The target is an H-type lectin domain-containing protein from Terfezia boudieri ATCC MYA-4762, and the binder is an antibody Fv.

Target sequence: MSTGQEFSLSLKVDSGTWSTENVRDGHPVGKTEGRILFSQKFTSVPTVIVSLTSADVSKEFNFRLKVFASHVNLEGFTVHANSWADTKIHSCGVSWLAIGH

Starting design: VH: QVQLQQSGPELEKPGASVKISCKASGYTFTDYDMNWVKQSHGKSLEWIGLIRPAYGDTSYNQKFRGKATLTVDKSSSTAYMDLLSLTSEDSAVYFCARDEFLGTVLAYWGSGTPVTVSS VL: DIELTQSPAIMSASPGEKVTMTCSASSSVDYVHWYQQKSGTSPKRWIYDTSNLASGVPGRFSGSGSGNSYSLTISSVEAEDDATYYCQQFSGDKYTFGSGTKVEIK

In silico complex, binder last:
């Protein structure tokens, strides 16, 4: 007679949005970042993808923008929206997706 | 080779103003933000603010609003900081420091400009 | 605003000793950077993103930590390590520096 134990390795997905307006006082800045917390902890460091969903850009300057994630741990990650040189971004928004266990 | 050459020591009276310069070479001046940092008598460093040279927009530490004004001259690749209404509390070494594109480290620092405000 | 408190403020070490200093944040931060400043000179970028050594930094240096507590370790100090070390963070579009740890090599 065996006792049944369910061993489940379920894939966990978490997602959300973020905007530079969450952390800025409303004027353009070259580097903008924020901390995003997962709705529940992962048990191992998840894979995070960040995708640009909106940008309000100055018509007078060139467009240079990189959105990305860094410092990913079990509880969250740092989202970035960086511009450089003559780029003037009024705001941008991203969607993010985390996949792991 | 990136170099940030700052103007020399300043000795001023209370109530005066001073303008400190930071001449950049070895990189495209308009590609990076220029930061300014105060160091009081070997104590901790305080961030004053930054300027984006391409269009002159600034961001200030609230503590230094009304005290410091940041400008640039793109034709000479030079950043400036004006300190207004000097008091003895403004006596410090002031550094310019250039950032990186994708990081928040201040990668290159000027030689520093000592400012002494005597009564 | 976030405050970074470094400890100890001053320490002495003999060549070959292991040295550890800490940077404590008043609120959780995602990373810190470290600068080395020798007397009469400008700060130099030393460790970035908590644990990455800047170009030219000796392998005896290391950085670690998370949340509210970060550290810089020198596994076996040398005379040229005599300097003040500052941590720094960036959040809310502001740079904040630590109070500094002065390392004196005997």
């Amino acid at each position: 007679m065996s006792t049944g134990q369910e061993f489940s390795l379920s894939l966990k997905v978490d997602s959300g949005t973020w905007s530079t307006e969450n952390v800025r006082d409303g004027h353009p800045v070259g580097k903008t970042e924020g901390r995003i917390l997962f709705s529940q902890k992962f048990t191992s460091v998840p894979t995070v993808i960040v995708s640009l969903t909106s940008a309000d850009v100055s018509k007078e300057f060139n467009f240079r923008l990189k959105v990305f994630a860094s410092h990913v741990n079990l509880e969250g990650f740092t989202v970035h929206a960086n511009s450089w040189a003559d780029t003037k971004i009024h705001s941008c928004g991203v969607s993010w997706l985390a996949i792991g266990h | 080779q990136v170099q940030l050459q700052q103007s020399g020591p300043e000795l001023e009276k209370p109530g005066a103003s001073v303008k400190i310069s930071c001449k950049a070479s070895g990189y495209t001046f308009t590609d990076y933000d220029m930061n300014w940092v105060k160091q009081s008598h070997g104590k901790s460093l305080e961030w004053i603010g930054l300027i984006r040279p391409a269009y002159g927009d600034t961001s200030y530490n609230q503590k230094f609003r009304g005290k410091a004004t940041l400008t640039v001259d793109k034709s000479s690749s030079t950043a400036y900081m004006d300190l207004l209404s000097l008091t003895s509390e403004d006596s410090a070494v002031y550094f310019c420091a250039r950032d990186e594109f994708l990081g928040t480290v201040l990668a290159y620092w000027g030689s520093g400009t000592p400012v002494t405000v005597s009564s | 605003d976030i405050e970074l408190t470094q400890s100890p403020a001053i320490m002495s070490a003999s060549p070959g000793e292991k040295v550890t200093m800490t940077c404590s944040a008043s609120s959780s931060v995602d990373y810190v950077h470290w600068y080395q400043q020798k007397s009469g000179t400008s700060p130099k970028r030393w460790i970035y993103d908590t644990s990455n050594l800047a170009s030219g930094v000796p392998g005896r240096f290391s950085g670690s930590g998370s949340g509210n507590s970060y550290s810089l370790t020198i596994s076996s100090v040398e005379a040229e390590d005599d300097a003040t070390y500052y941590c720094q963070q960036f959040s809310g579009d502001k740079y904040t520096f630590g109070s500094g740890t002065k390392v004196e090599i005997k």

The site includes a strand carrying target K31, E33 and R35, loops bearing H27 and H71, and a loop from S83 to K88. Numbering is sequential along each chain, rather than by an antibody scheme. All structures and outcomes here are predicted, with no measurements behind them. Each mutant is compared with the parent, the best design so far.

## Mutant 1: heavy-chain D31N/R52E

Given D31N/R52E, the mutant is expected to fall far short of the parent, with no reliable pose. In the parent, heavy-chain D31 (CDR-H1) makes a backbone hydrogen bond with target A85. Heavy-chain R52 (CDR-H2) hydrogen-bonds to target S83 and T87 and lies against W84. Reversing its charge looks the more disruptive change, but the two are not separated here.

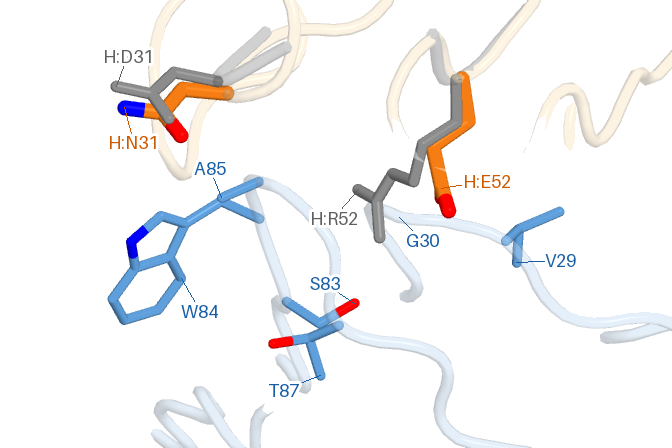
Heavy-chain D31N/R52E overlaid on the parent's pose near target S83, W84, A85 and T87, with old side chains gray, new ones orange and target residues blue. These views use one predicted model apiece and draw its polar contacts as dashes; a bond that most other predictions lack is treated as absent in the text.

## Mutant 2: heavy-chain Y55N

With Y55N, the binder is predicted to bind more strongly and becomes the parent. The CDR-H2 tyrosine rested against target F61, D86, T87 and K88 and hydrogen-bonded to the T87 backbone. Asparagine still touches F61 and D86 and bonds to the D86 backbone. Heavy-chain R52 and D57 gain contact with target A85 and V29, respectively, so the smaller residue may let the loop settle closer.

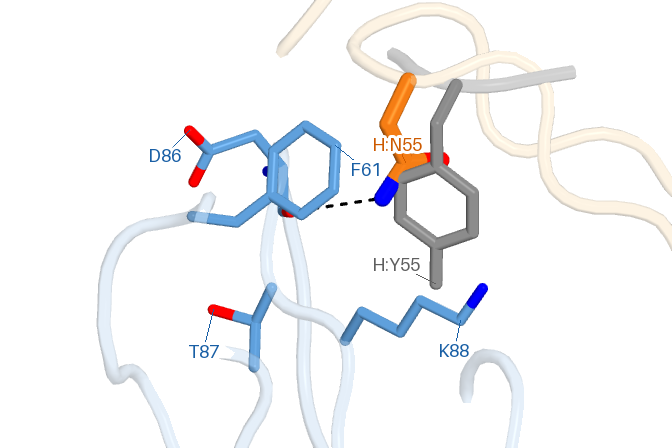
Heavy-chain Y55N with target F61, D86, T87 and K88.

## Mutant 3: light-chain Y31F

Once Y31F is made, the modelled grip is far looser, and the pose is uncertain. This CDR-L1 tyrosine lies against target E33 and H71 and hydrogen-bonds to E33. Phenylalanine lacks the hydroxyl, and a bulky ring with nothing to offer the carboxylate may suit this spot poorly.

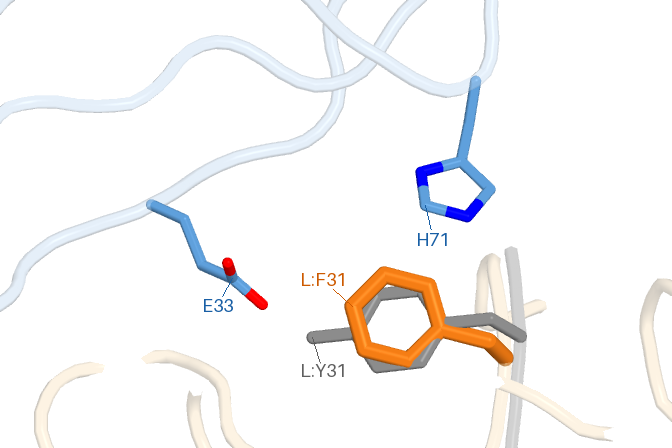
Light-chain Y31F with target E33 and H71.

## Mutant 4: heavy-chain R52A

R52A presumably makes the binder far inferior, leaving no trustworthy pose. In this parent the arginine hydrogen-bonds to the backbone of target S83, A85 and T87, and rests on W84, A85 and D86. A guanidinium group can serve several backbone carbonyls at once, which alanine cannot, so this probably removes an anchor.

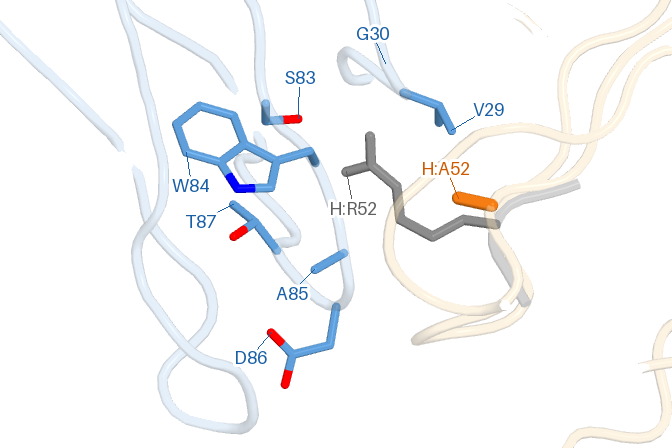
Heavy-chain R52A overlaid on the parent's pose, with the target's S83–T87 loop.

## Mutant 5: heavy-chain A54K

Introducing A54K is predicted to lower binding sharply, and the model cannot place the antibody with confidence. The CDR-H2 alanine sits against target A85 and D86. Lysine might seem a good partner for the aspartate, but there is probably too little room for it.

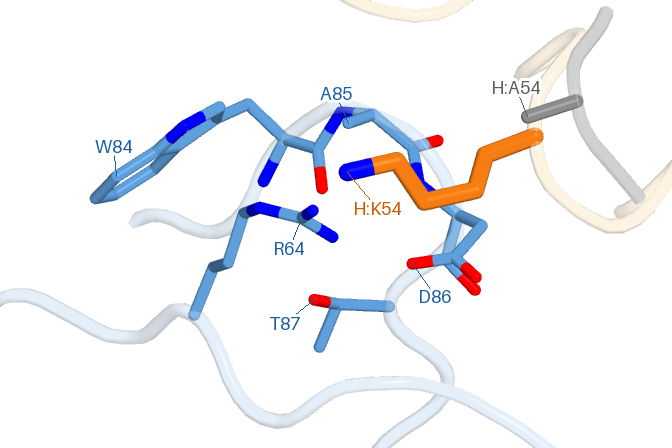
Heavy-chain A54K overlaid on the parent's pose near target R64, A85 and D86.

## Mutant 6: heavy-chain D57L

For D57L, the computed verdict is a severely impaired binder without a dependable pose. In the current parent, this CDR-H2 aspartate hydrogen-bonds to target H27 and touches V29. Leucine is similar in size but cannot make that bond, suggesting that nonpolar contact is not enough.

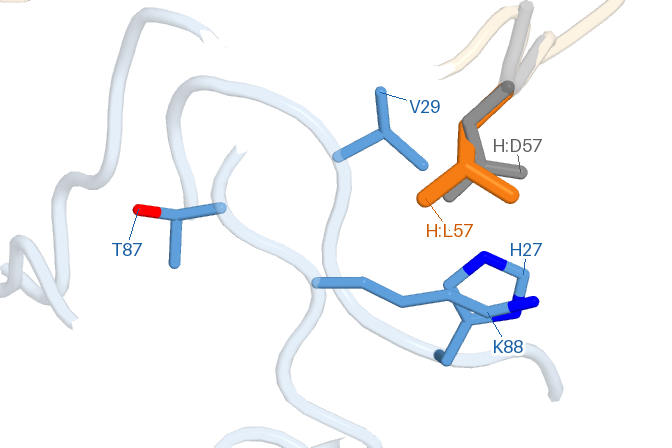
Heavy-chain D57L overlaid on the parent's pose near target H27, V29 and K88.

## Mutant 7: heavy-chain R52S, light-chain D30Y

Given R52S/D30Y, expected binding falls well below the parent's, with the pose unresolved. Serine is too short to replace the arginine's bonds to the target loop. Tyrosine removes light-chain D30's salt bridge with target R35 and its hydrogen bond to T78. Since losing the arginine alone is so costly in mutant 4, this says little about D30Y.

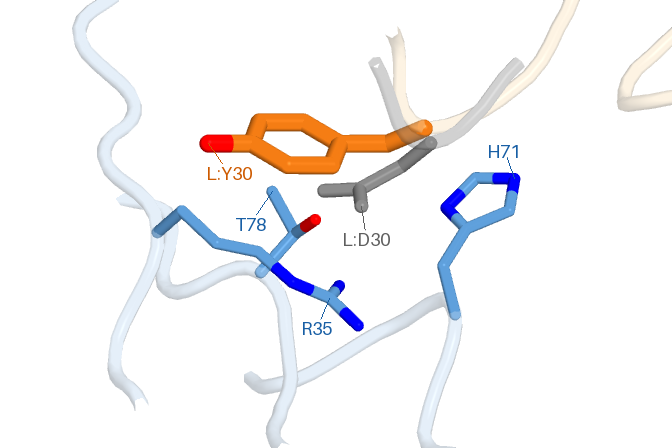
Light-chain D30Y with target R35, H71 and T78.

## Mutant 8: heavy-chain D57E

The D57E mutant is predicted to bind much more weakly, with no convincing pose. Glutamate keeps the charge but adds a methylene, which may push the carboxylate out of position for target H27. Charge alone does not appear sufficient here.

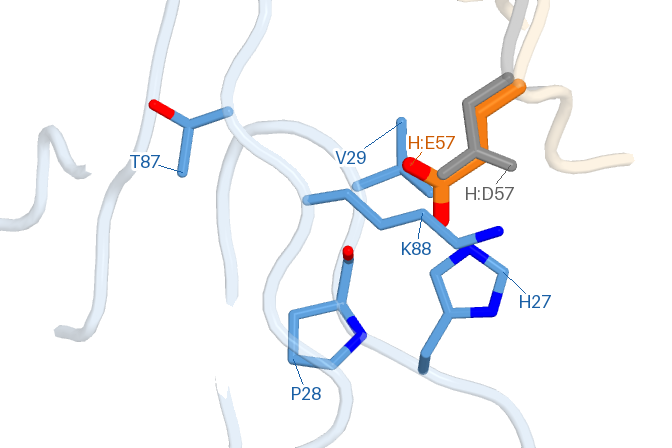
Heavy-chain D57E overlaid on the parent's pose near target H27, V29 and K88.

## Mutant 9: heavy-chain D99Q/E100Y

With D99Q/E100Y in place, the predicted hold is much looser and the pose unreliable. Both CDR-H3 residues engage target K31, the aspartate by a salt bridge and the glutamate through its backbone. Removing two acids near a lysine plausibly costs attraction, though neither substitution can be blamed individually.

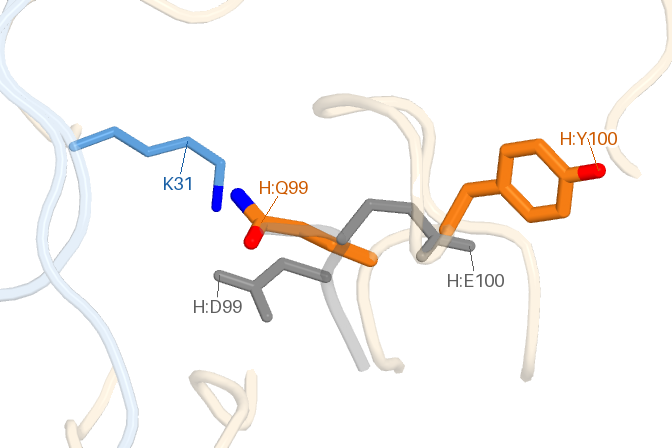
Heavy-chain D99Q/E100Y overlaid on the parent's pose at target K31.

## Mutant 10: heavy-chain L102Q, light-chain F90H

L102Q/F90H makes the binder superior in the prediction, and both substitutions carry forward. In CDR-H3, leucine touched target K66 and F68; glutamine keeps the K66 contact and hydrogen-bonds to N82. In CDR-L3, histidine lies against target K31 and E33 as phenylalanine did, and adds a hydrogen bond to E33.

Heavy-chain G103 also gains a backbone bond to target K31, while heavy-chain R52 loses its bond to target A85. Both new side chains seem to suit their polar surroundings, but the credit cannot be divided.

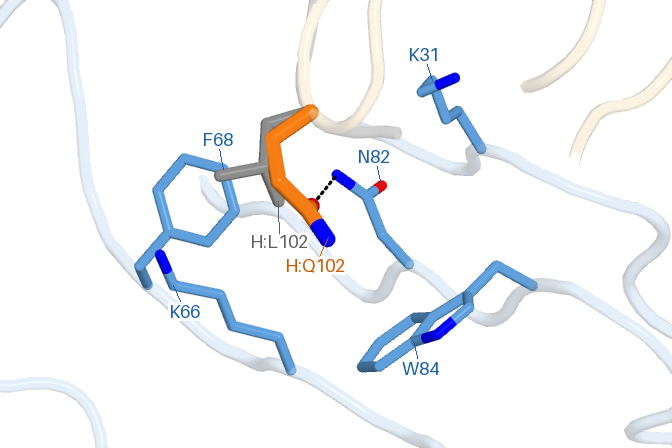
Heavy-chain L102Q with target K66, F68 and N82.

## Mutant 11: heavy-chain D99E/T104S

Introducing D99E/T104S is expected to reduce binding greatly. In CDR-H3, glutamate preserves the salt bridge with target K31, but serine only grazes that lysine, which threonine rested against. Elsewhere, heavy-chain L50 loses target V29, and heavy-chain N55 loses target F61 and its bond to D86. Light-chain D49 and D93 gain contacts, so the antibody may have shifted at the expense of CDR-H2. Either substitution could be responsible.

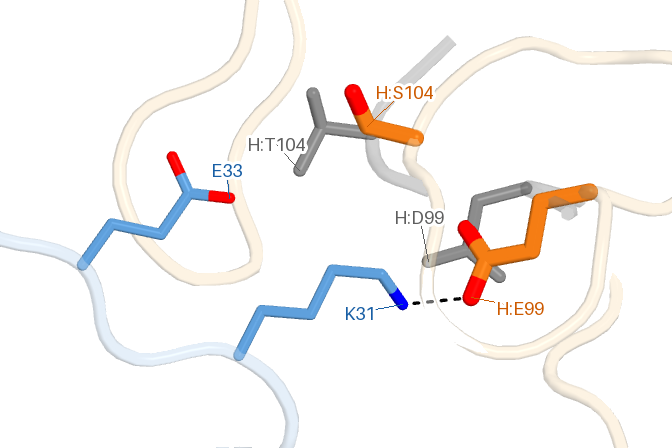
Heavy-chain D99E/T104S with target K31 and E33.

## Mutant 12: heavy-chain D57W, light-chain S91R

For D57W/S91R, the predicted verdict is a much poorer binder whose pose is in doubt. Light-chain S91 (CDR-L3) only brushes target E33, while heavy-chain D57 bonds to target H27. Tryptophan removes that carboxylate and adds bulk. Given mutants 6 and 8, it is the likelier cause, although S91R is not tested alone.

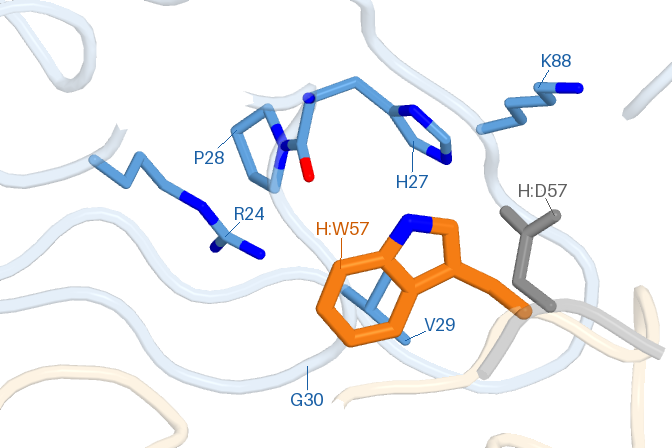
Heavy-chain D57W overlaid on the parent's pose near target H27, V29 and K88.

## Mutant 13: light-chain D30G

Given D30G, the mutant is expected to surpass the parent, and it takes over that role. It gives up the salt bridge with target R35 and the hydrogen bond to T78, leaving only faint contact with them and H71. The contacts do not explain the gain. Glycine may relax CDR-L1, or the aspartate's bonds may not repay the cost of shedding its water.

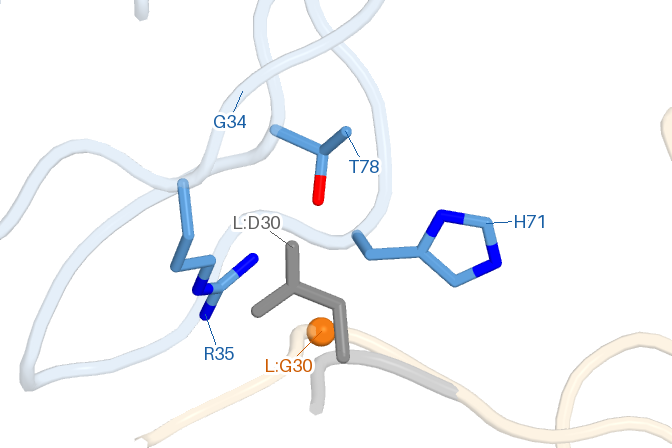
Light-chain D30G with target R35, H71 and T78.

## Mutant 14: heavy-chain G103R

The G103R mutant is predicted to bind about as strongly as the parent, which is retained. The CDR-H3 glycine's backbone bond to target K31 disappears, and arginine scarcely reaches that lysine. New contacts may compensate, including a bond from heavy-chain R52 to the target V29 backbone.

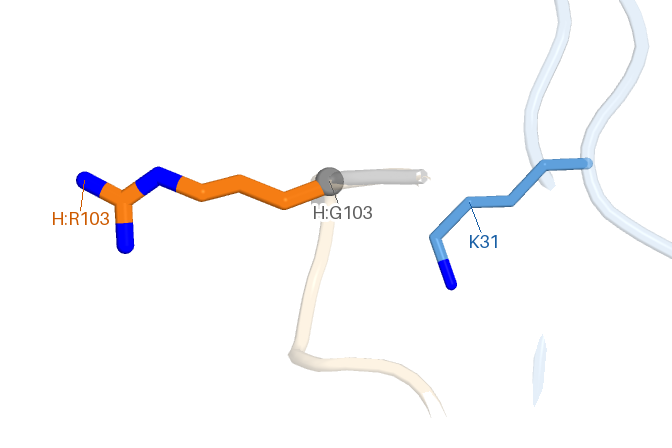
Heavy-chain G103R with target K31.

## Mutant 15: light-chain Y31T

Once Y31T is made, the modelled grip is about as tight, so the parent stays. Threonine keeps contact with target H71 but loses E33, while light-chain D93 gains a hydrogen bond to target H27. The tyrosine's bond is therefore dispensable in this background. A small polar residue may be easier to accommodate than the phenylalanine of mutant 3, but this parent also differs, with light-chain H90 now bonding to target E33.

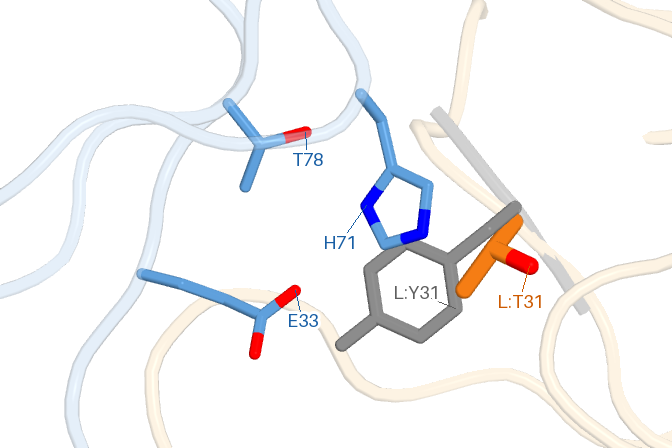
Light-chain Y31T with target E33, H71 and T78.

## Mutant 16: light-chain H90W

H90W presumably makes the binder inferior to the parent. Tryptophan still lies against target K31 and E33 but loses the hydrogen bond to E33. That suggests a well-placed donor matters more here than a larger ring.

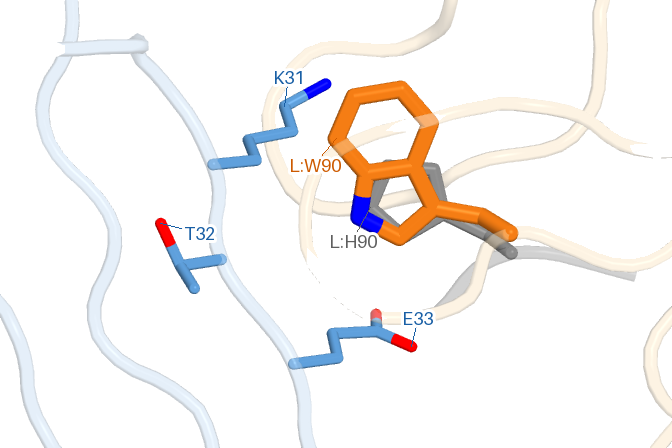
Light-chain H90W with target K31, T32 and E33.

## Mutant 17: heavy-chain G103V

Introducing G103V is predicted to leave binding roughly intact, and the parent is kept. Like arginine, valine loses the backbone bond to target K31 and hardly touches it, so the position seems tolerant.

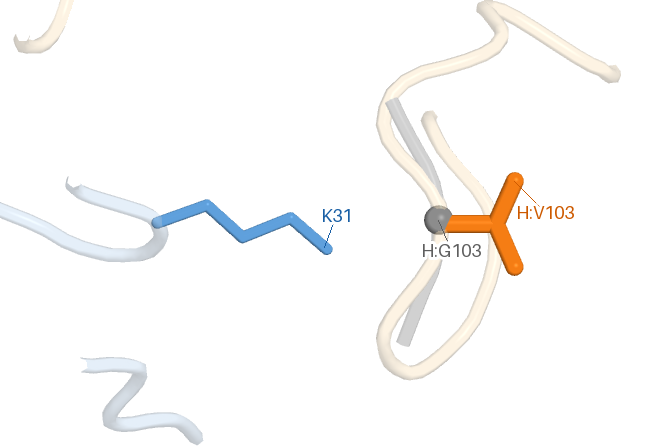
Heavy-chain G103V with target K31.

## What the predictions favor

The best design is mutant 13, carrying heavy-chain Y55N/L102Q and light-chain D30G/F90H. It is predicted to bind far better than the starting design, with a confidently modelled interface.

Final sequence: VH: QVQLQQSGPELEKPGASVKISCKASGYTFTDYDMNWVKQSHGKSLEWIGLIRPANGDTSYNQKFRGKATLTVDKSSSTAYMDLLSLTSEDSAVYFCARDEFQGTVLAYWGSGTPVTVSS VL: DIELTQSPAIMSASPGEKVTMTCSASSSVGYVHWYQQKSGTSPKRWIYDTSNLASGVPGRFSGSGSGNSYSLTISSVEAEDDATYYCQQHSGDKYTFGSGTKVEIK

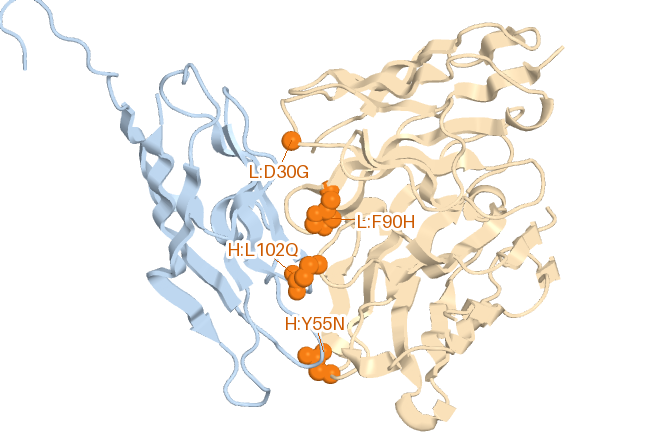
The final complex, with the target pale blue, the binder pale orange and side chains that differ from the start as orange spheres.

At the target's S83–K88 loop, the predictions favor heavy-chain arginine at 52 to bond with the backbone, a small residue at 54 and asparagine at 55. Heavy-chain 57 favors aspartate facing target H27, where even glutamate fares badly.

Target K31 pairs with heavy-chain D99, which is best left alone along with heavy-chain E100 and T104, though these are only changed in pairs. Histidine at light-chain 90 and glutamine at heavy-chain 102 are favored together, bonding to target E33 and N82, respectively. Light-chain 30 does better as glycine than aspartate, light-chain 31 accepts tyrosine or threonine, and heavy-chain 103 tolerates glycine, arginine or valine.

The predictions argue against replacing heavy-chain R52 or D57, putting lysine at heavy-chain 54, or using phenylalanine at light-chain 31 or tryptophan at light-chain 90. Overall, they favor well-placed hydrogen bonds over added bulk.